# Design review: a minibinder against bacterial phospholipase D

## The starting design and how it sits

The starting design is a 79-residue minibinder: GKLTLEELLKEVEKVLKKYVSDEYAEYYLKMIERRLKRPKVEQVTLPVGEIGVLIIKIPKIKREEGEEPEFILEVELEN

Its target is a bacterial phospholipase D: MTTFTDSQAVRIDDRDYFDVTLASVEAAKRRIWASLFIYDIRPGQDLEGLVLELTTALIERRQCGVDVRVLMTGHVRTQNIAVANLASGLYLAGAGVPQRRIFSTDAERNGSHAKFAIFDDTAVLGSQNWTDDAFTANIEDAVLLTGSAVHELAAQFLTLWDNGKGLPKNVAR

In silico complex, binder last:
């Protein structure tokens, strides 16, 4: 158990999460590392276009030279989640944004259920998937983190990233 | 030329339909309309499959007090 004596946590109201996250993306100068359970930019699912707006901002930061990486869970019991994340991975890859999907190969561990994003030296950690419902309808909770807690999330991200998989060959067109 | 918001959205839709399906054109247009509500947003970047990335530049033109904004539309394709 690690105590963070130099970290602050600021609660993010669930209806503020999208705007805080989008502003964080737009302000990032060095890195944006997102680890997500569900990321769904399919037109029939992203009814308000909020997930697409956030995704577009990520693409633009990548084009500006920011180190953008998106990690999503791979195979899960619910096939629709796997389909959503693969579709988002295809979209991000087509735009030149590094993305990977994490699968568990350890019989005692499931795939990632983590939901956080790191923006330079801050992080957002919360219950929100990157989905229309999470941004518009669900009761959610999240915090904005600073300090050494962000460094530990970044270390965890890199470990998961190193074990992540790129797109399957037969769907990458 | 200078465009009203309505004219801009129609021209953007025409451009999008050259590159993506009608479903994706509608989806992109909805997002672009939302982006235009934010201050200082003057472009969007849209993947268009293997063709590349479409950059739609929509600089806002300062207008007289009380009048609706006017827009210039510029489109770039990056391969």
């Amino acid at each position: 158990m690690t105590t963070f004596t130099d970290s602050q946590a600021v609660r993010i109201d669930d209806r503020d999460y999208f705007d805080v996250t989008l502003a964080s993306v737009e302000a990032a100068k060095r890195r944006i590392w997102a680890s997500l359970f569900i990321y769904d930019i399919r037109p029939g699912q992203d009814l308000e276009g909020l997930v697409l707006e956030l995704t577009t901002a990520l693409i633009e930061r990548r084009q500006c030279g920011v180190d953008v990486r998106v990690l999503m869970t791979g195979h899960v019991r619910t096939q629709n989640i796997a389909v959503a994340n693969l579709a988002s991975g295809l979209y991000l890859a087509g735009a030149g944004v590094p993305q990977r999907r994490i699968f568990s190969t350890d019989a005692e561990r499931n795939g990632s259920h983590a939901k956080f994003a790191i923006f330079d030296d801050t992080a957002v950690l919360g219950s929100q998937n990157w989905t229309d419902d999470a941004f518009t309808a669900n009761i959610e909770d999240a915090v904005l983190l600073t300090g050494s807690a962000v460094h530990e999330l970044a270390a965890q991200f890199l470990t998961l990233w190193d074990n992540g998989k790129g797109l399957p060959k037969n769907v990458a067109r | 030329g200078k465009l009203t918001l309505e004219e801009l959205l129609k021209e953007v839709e025409k451009v999008l339909k050259k590159y993506v399906s009608d479903e994706y054109a509608e989806y992109y247009l909805k997002m672009i309309e939302r982006r235009l509500k934010r201050p200082k947003v003057e472009q969007v970047t849209l993947p268009v499959g293997e063709i590349g990335v479409l950059i739609i530049k929509i600089p806002k033109i300062k207008r007289e007090e009380g009048e609706e904004p006017e827009f210039i539309l510029e489109v770039e394709l990056e391969n």

Every structure and every effect on binding described here comes from computation, not from measurement.

The binder leans on the target mainly with its second helix. At one end, binder Glu23, Tyr24, Tyr27 and Lys30 meet a target loop running from Ile41 to Gly49. In the middle, binder Tyr28 and Met31 cover target Leu52. At the other end, binder Arg34, Arg35 and the loop residue Arg38 face an acidic patch around target Glu53. Alongside, Thr45 and Pro47 of the binder's first strand rest on the target helices bearing Ile59 and Tyr91.

## The middle of the second helix

Trial 1 pairs two binder swaps, Met31 to Ser and Arg35 to Val. The methionine lies against target Leu52, Glu53 and Thr56, and the arginine forms salt bridges with target Glu26 and Glu53. The variant is predicted to bind far more weakly than the start. It finds no reliable placement on the target. Nonpolar bulk and a positive charge disappear together, so this trial cannot divide the blame.

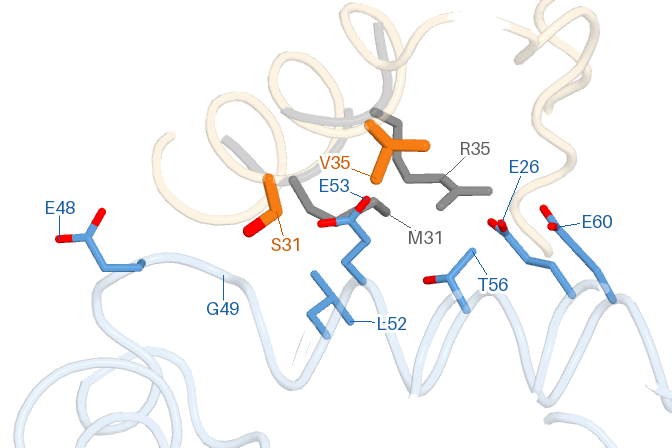
Binder Met31 to Ser and Arg35 to Val, overlaid on the earlier pose, with old side chains in gray, new ones in orange and target residues, including Glu26, Leu52 and Glu53, in blue. Each close-up shows one of several predicted models, with close polar atoms joined by dashes; the text follows the consensus of the predictions, so the two can differ.

Trial 2 changes only binder Met31 to His, over the same target Leu52, Glu53 and Thr56. Predicted binding is weaker. The histidine still touches Leu52 and Glu53 and hydrogen-bonds to Thr56, but binder Tyr28 leaves target Tyr91, and binder Lys30 loses its hydrogen bond to the backbone of target Leu47. A rigid, polar ring probably fits here less well than flexible methionine.

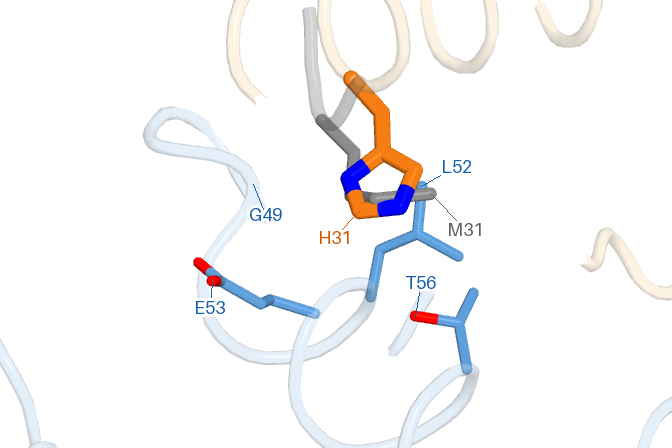
Binder Met31 to His, beside target Leu52, Glu53 and Thr56.

Trial 3 takes binder Met31 to Glu, again replacing the side chain that covers target Leu52. This design is predicted to bind far more weakly, and its position on the target is uncertain. A likely reason is that the carboxylate would sit between a leucine and the like-charged target Glu53.

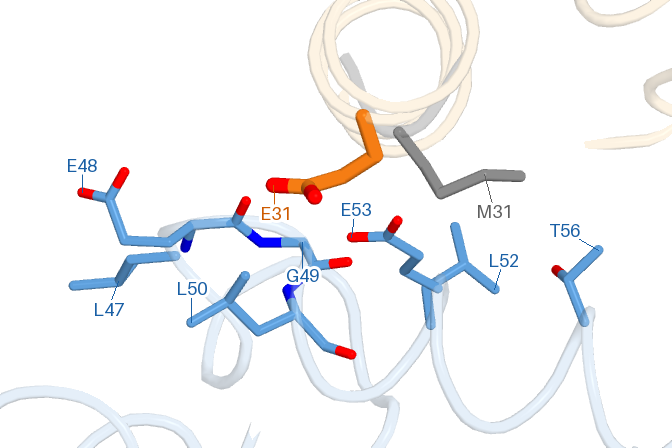
Binder Met31 to Glu, overlaid on the earlier pose near target Leu52, Glu53 and Thr56.

## The binder's tail and the helix tyrosines

Trial 4 swaps binder Glu78 to Leu, at a tail position with no lasting target contact. Predicted binding is essentially unchanged, and the start remains the running best. The leucine only grazes target Gln63, probably too little to matter, while binder Thr45 adds a hydrogen bond to target Glu60.

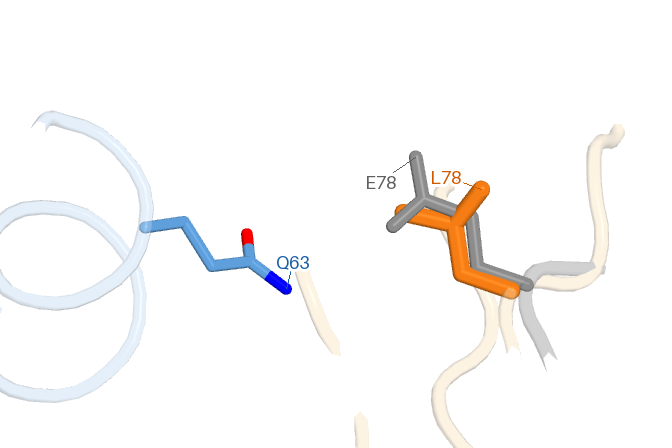
Binder Glu78 to Leu, with target Gln63.

In trial 5 the swap is binder Tyr27 to Arg. The tyrosine nestles among target Ile41, Arg42, Pro43, Asp46 and Leu52, hydrogen-bonding to Asp46 and the Ile41 backbone. The variant is expected to bind much more weakly, with no dependable pose. Although arginine could in principle pair with Asp46, this site seems to need the ring's shape and the placement of its hydroxyl.

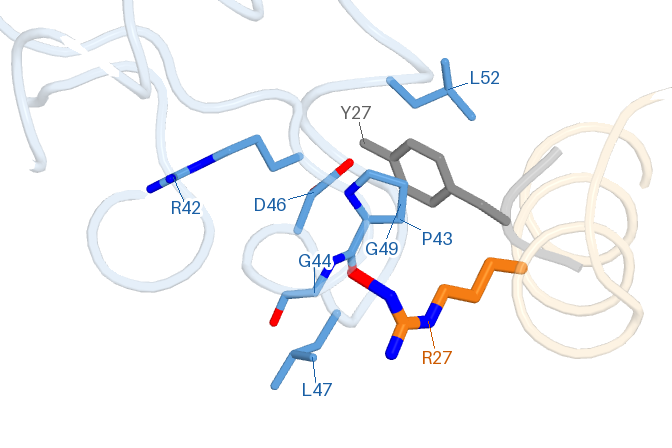
Binder Tyr27 to Arg, among target Arg42, Pro43, Asp46 and Leu52.

Trial 6 combines binder Tyr28 to Arg with Lys30 to Phe. The tyrosine touches target Leu52 and hydrogen-bonds to target Tyr91, while the lysine lies along target Glu48 and bonds to the Leu47 backbone. The pair is predicted to bind far more weakly. No trustworthy complex emerges. A charge beside Leu52 or a lost polar partner for the loop could be responsible, but neither swap is tested alone.

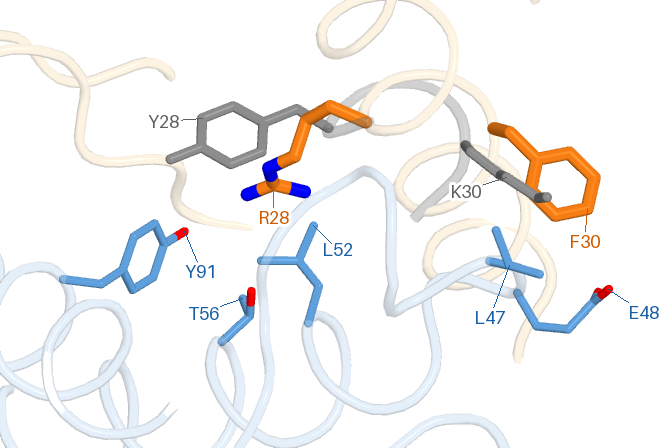
Binder Tyr28 to Arg and Lys30 to Phe, overlaid on the earlier pose with target Leu47, Glu48, Leu52 and Tyr91.

## The acidic patch

Trial 7 changes binder Arg35 to Asn, replacing the side chain that bridges target Glu26 and Glu53. Computed binding is far weaker, and the binder cannot be placed with confidence. Asparagine is neutral and presumably too short to span those carboxylates.

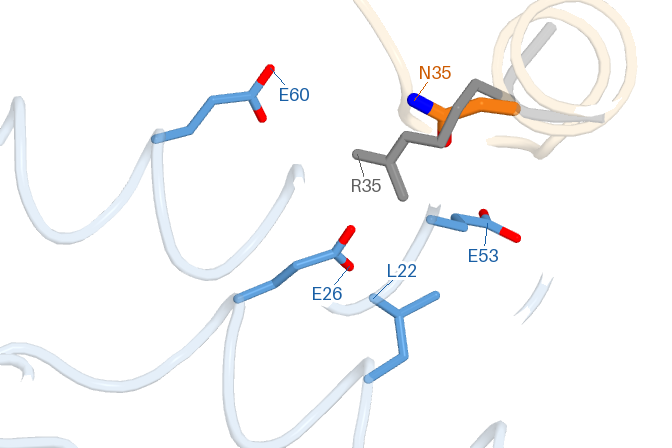
Binder Arg35 to Asn, overlaid on the earlier pose near target Glu26, Glu53 and Glu60.

Trial 8 moves one position back, with binder Arg34 to Lys. This arginine rests on target Leu50 and forms a salt bridge with target Glu53. The variant is predicted to bind about as tightly as the start and is not kept. Lysine retains the Leu50 contact without the salt bridge, suggesting that this bridge is dispensable, at least while the charge remains.

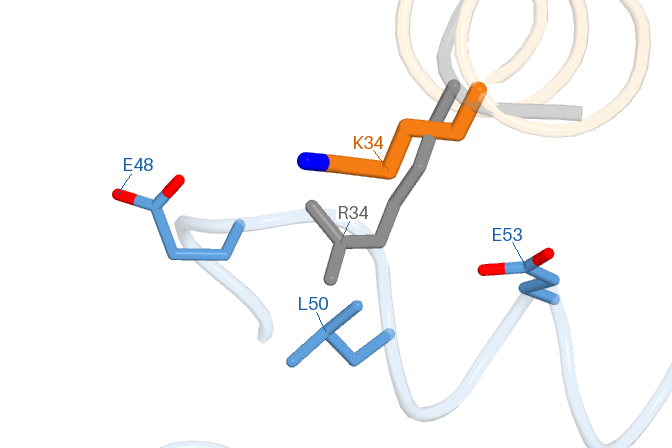
Binder Arg34 to Lys, with target Glu48, Leu50 and Glu53.

Trial 9 swaps binder Arg35 to Pro, again opposite target Glu26 and Glu53. The prediction is much weaker binding, with no settled pose. Proline removes the charge and may also distort the helix, since it lacks a backbone amide hydrogen.

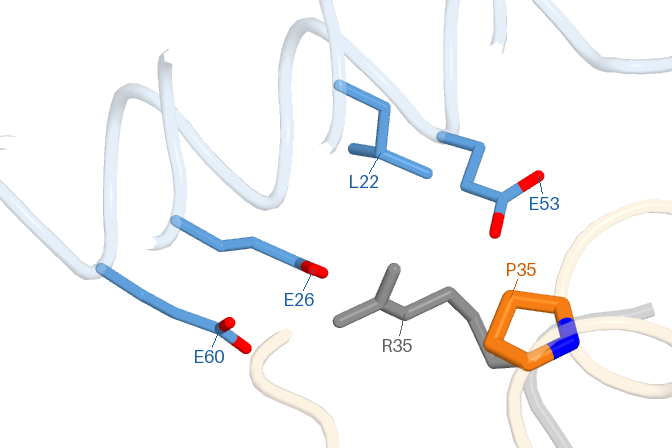
Binder Arg35 to Pro, overlaid on the earlier pose with target Leu22, Glu26 and Glu53.

Trial 10 offers the same two target glutamates an aromatic ring, with binder Arg35 to Phe. It is predicted to bind far more weakly. The binder shifts, and the ring settles against target Thr56. Binder Arg38 picks up target Glu26, but binder Tyr27, Tyr28 and Lys30 each give up some contact. Bulk apparently cannot stand in for charge.

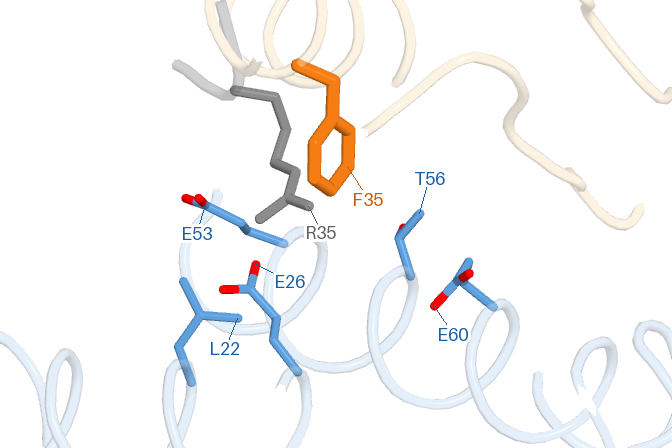
Binder Arg35 to Phe, with target Glu26, Glu53 and Thr56.

Trial 11 changes binder Arg35 to Glu, reversing the charge facing target Glu26 and Glu53. Modelled binding is far weaker, and no reliable arrangement appears. Repulsion probably contributes, though the simplest explanation for all the swaps at this position is the loss of a long, positive side chain.

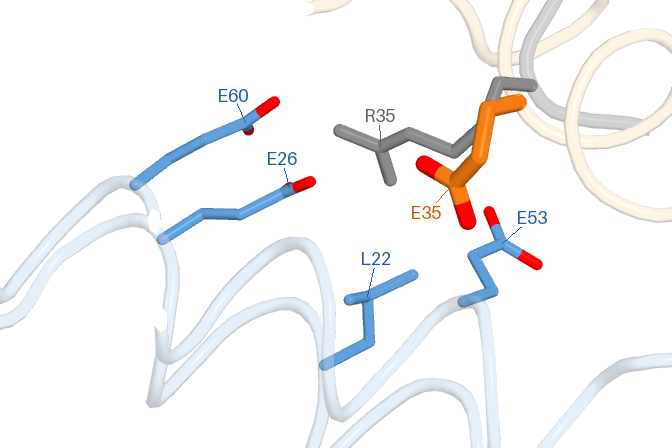
Binder Arg35 to Glu, overlaid on the earlier pose near target Glu26, Glu53 and Glu60.

## The edges of the interface

Trial 12 swaps binder Thr45 to Val. The threonine sits against target Ile59 and Glu60, with a backbone hydrogen bond to Glu60 and another bond to target Gln63. Predicted binding hardly moves, so threonine stays. The similarly shaped valine keeps the packing without either bond, which suggests that those bonds add little.

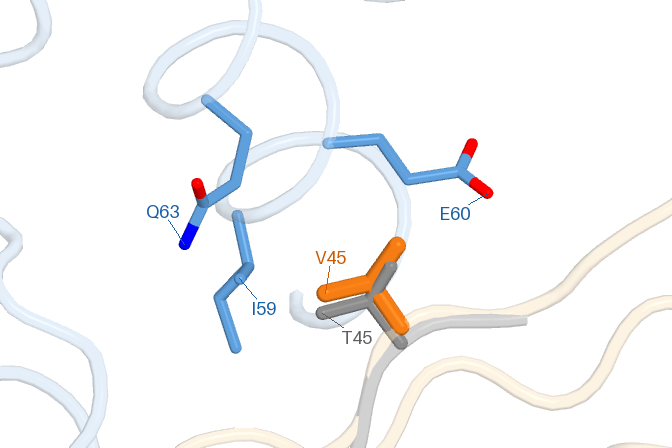
Binder Thr45 to Val, beside target Ile59, Glu60 and Gln63.

Trial 13 takes binder Glu78 to Ala, where the glutamate has no regular partner on the target. The design is predicted to bind much as before and is set aside. Alanine finds no partner either, consistent with a position outside the working interface.

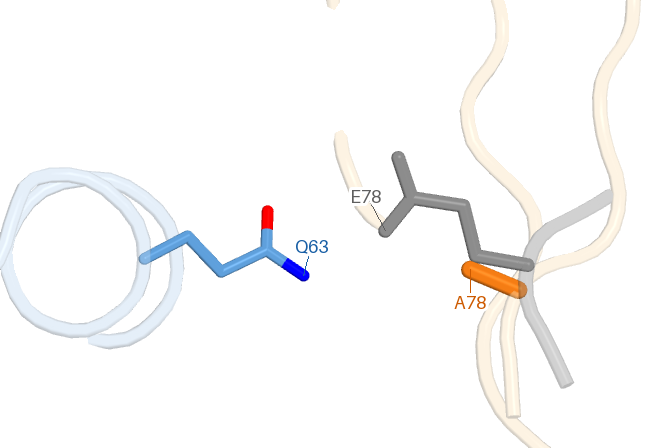
Binder Glu78 to Ala, with target Gln63.

Trial 14 changes binder Tyr24 to His, replacing a ring that leans on target Pro43. The variant is predicted to bind more tightly and becomes the running best. Histidine keeps the Pro43 contact, and binder Pro47 gains a backbone hydrogen bond to target Tyr91. Meanwhile binder Tyr28 parts from Tyr91, and binder Thr45 loses its bond to target Gln63. The smaller ring may let the binder settle differently, but the contacts do not clearly explain the gain.

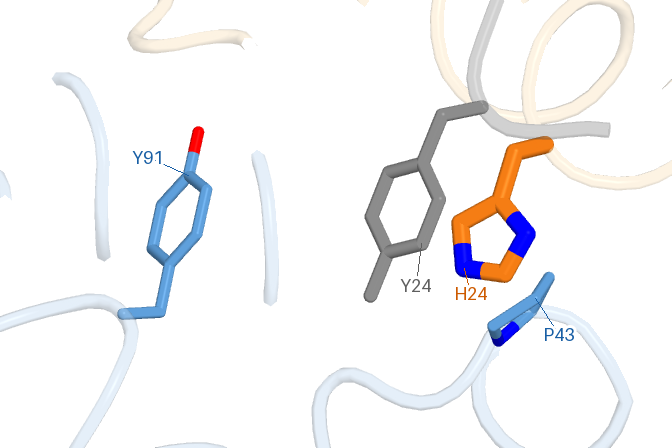
Binder Tyr24 to His, with target Pro43 and Tyr91.

## The binder's strands and loops

Trial 15 adds binder Gly49 to Lys to the His24 design. The glycine, in the loop after the first strand, makes no sustained target contact. Binding is predicted to be tighter, and the swap is carried forward. The lysine hydrogen-bonds to the backbone of target Arg173, so the benefit plausibly comes from reaching a partner that glycine cannot.

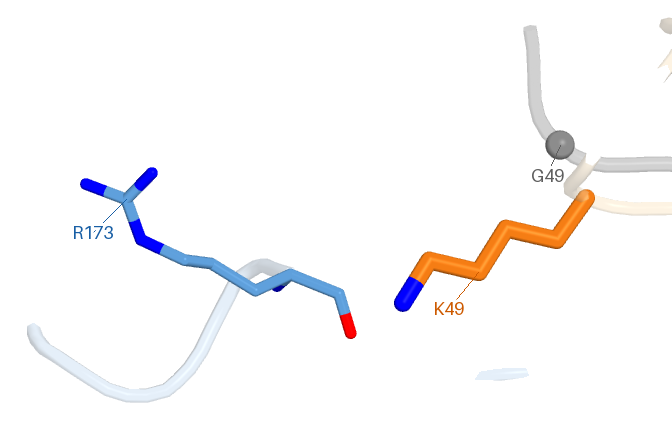
Binder Gly49 to Lys, with target Arg173.

Trial 16 combines binder Pro47 to Leu with Ile55 to Tyr. The proline touches target Ile59 and Tyr91 and has a backbone hydrogen bond to the latter, while the isoleucine, on the second strand, has no stable target contact. This design is predicted to bind more tightly, and both swaps join the running best. Binder Leu47 keeps the backbone bond and spreads over target Tyr91, Gly94 and Ala95, whereas binder Tyr55 stays off the target. Binder Arg35 and Thr45 gain packing against target Ala57 and Ile59, respectively. Binder Arg34 leaves target Leu50, and Thr45 loses its backbone bond to target Glu60. Leucine's packing is a plausible cause, but an indirect effect of Tyr55 cannot be separated from it.

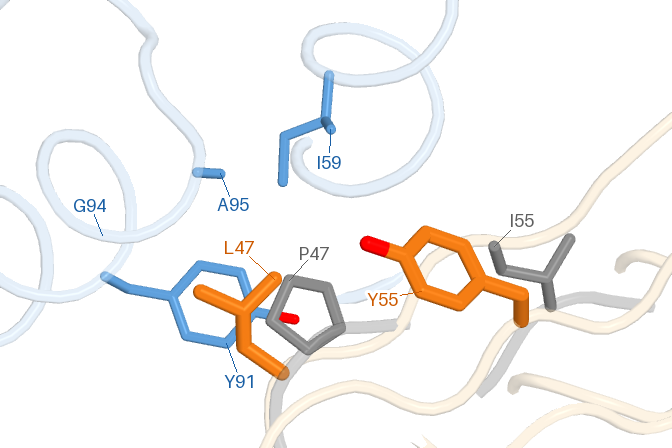
Binder Pro47 to Leu and Ile55 to Tyr, with target Ile59, Tyr91, Gly94 and Ala95.

Trial 17 pairs binder Ile51 to Asp, on the second strand, with Phe71 to Tyr, in a loop. Neither original residue holds a contact with the target. The variant is predicted to bind more weakly than the running best and is dropped. The new residues also stay clear of the target. Binder Thr45 regains its backbone bond to target Glu60 but loses touch with target Ile59 and Gln63, and binder Arg35 leaves target Ala57. The cause may lie within the binder's own fold, though the contacts do not settle this or single out either swap.

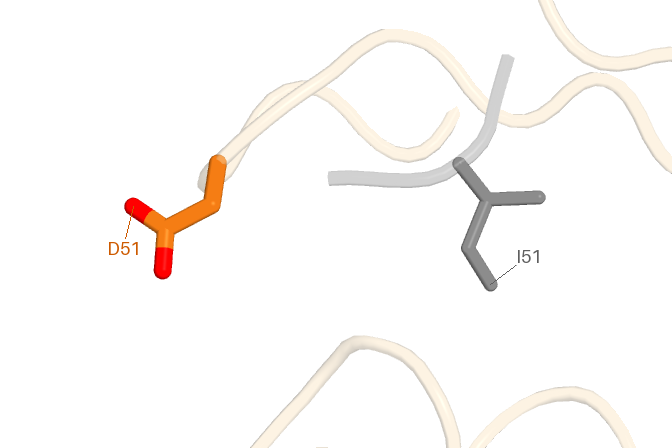
Binder Ile51 to Asp, with the old binder overlaid on the new pose and no target residue near enough to draw.

## The whole interface

The best design overall comes from trial 16: GKLTLEELLKEVEKVLKKYVSDEHAEYYLKMIERRLKRPKVEQVTLLVKEIGVLYIKIPKIKREEGEEPEFILEVELEN

It carries Tyr24 to His, Pro47 to Leu, Gly49 to Lys and Ile55 to Tyr. It is predicted to bind far more tightly than the start, and its interface is modelled with confidence.

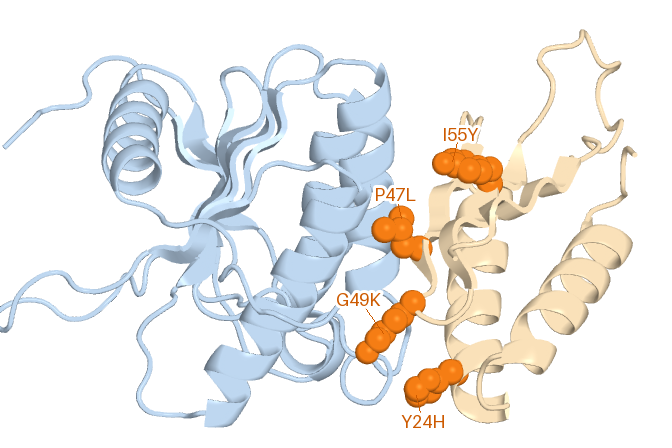
The final complex, with the target in pale blue, the binder in pale orange and side chains that differ from the start as orange spheres.

The predictions favor a binder anchored by three helix positions: a tyrosine at 27 against target Pro43 and Asp46, a flexible nonpolar methionine at 31 over target Leu52 and Thr56, and an arginine at 35, which in the final model bridges target Glu26, Glu53 and Glu60. Binder Tyr28 and Lys30 also look worth keeping, although they are tested only as a pair.

Around that core, the predictions favor histidine at binder position 24, a lysine at 49 that reaches the target backbone, and leucine at 47 together with tyrosine at 55. They tolerate lysine at 34, valine at 45, and leucine or alanine at 78. They disfavor arginine at 27, polar or acidic side chains at 31, every tested replacement of Arg35, and the combination of Asp51 with Tyr71.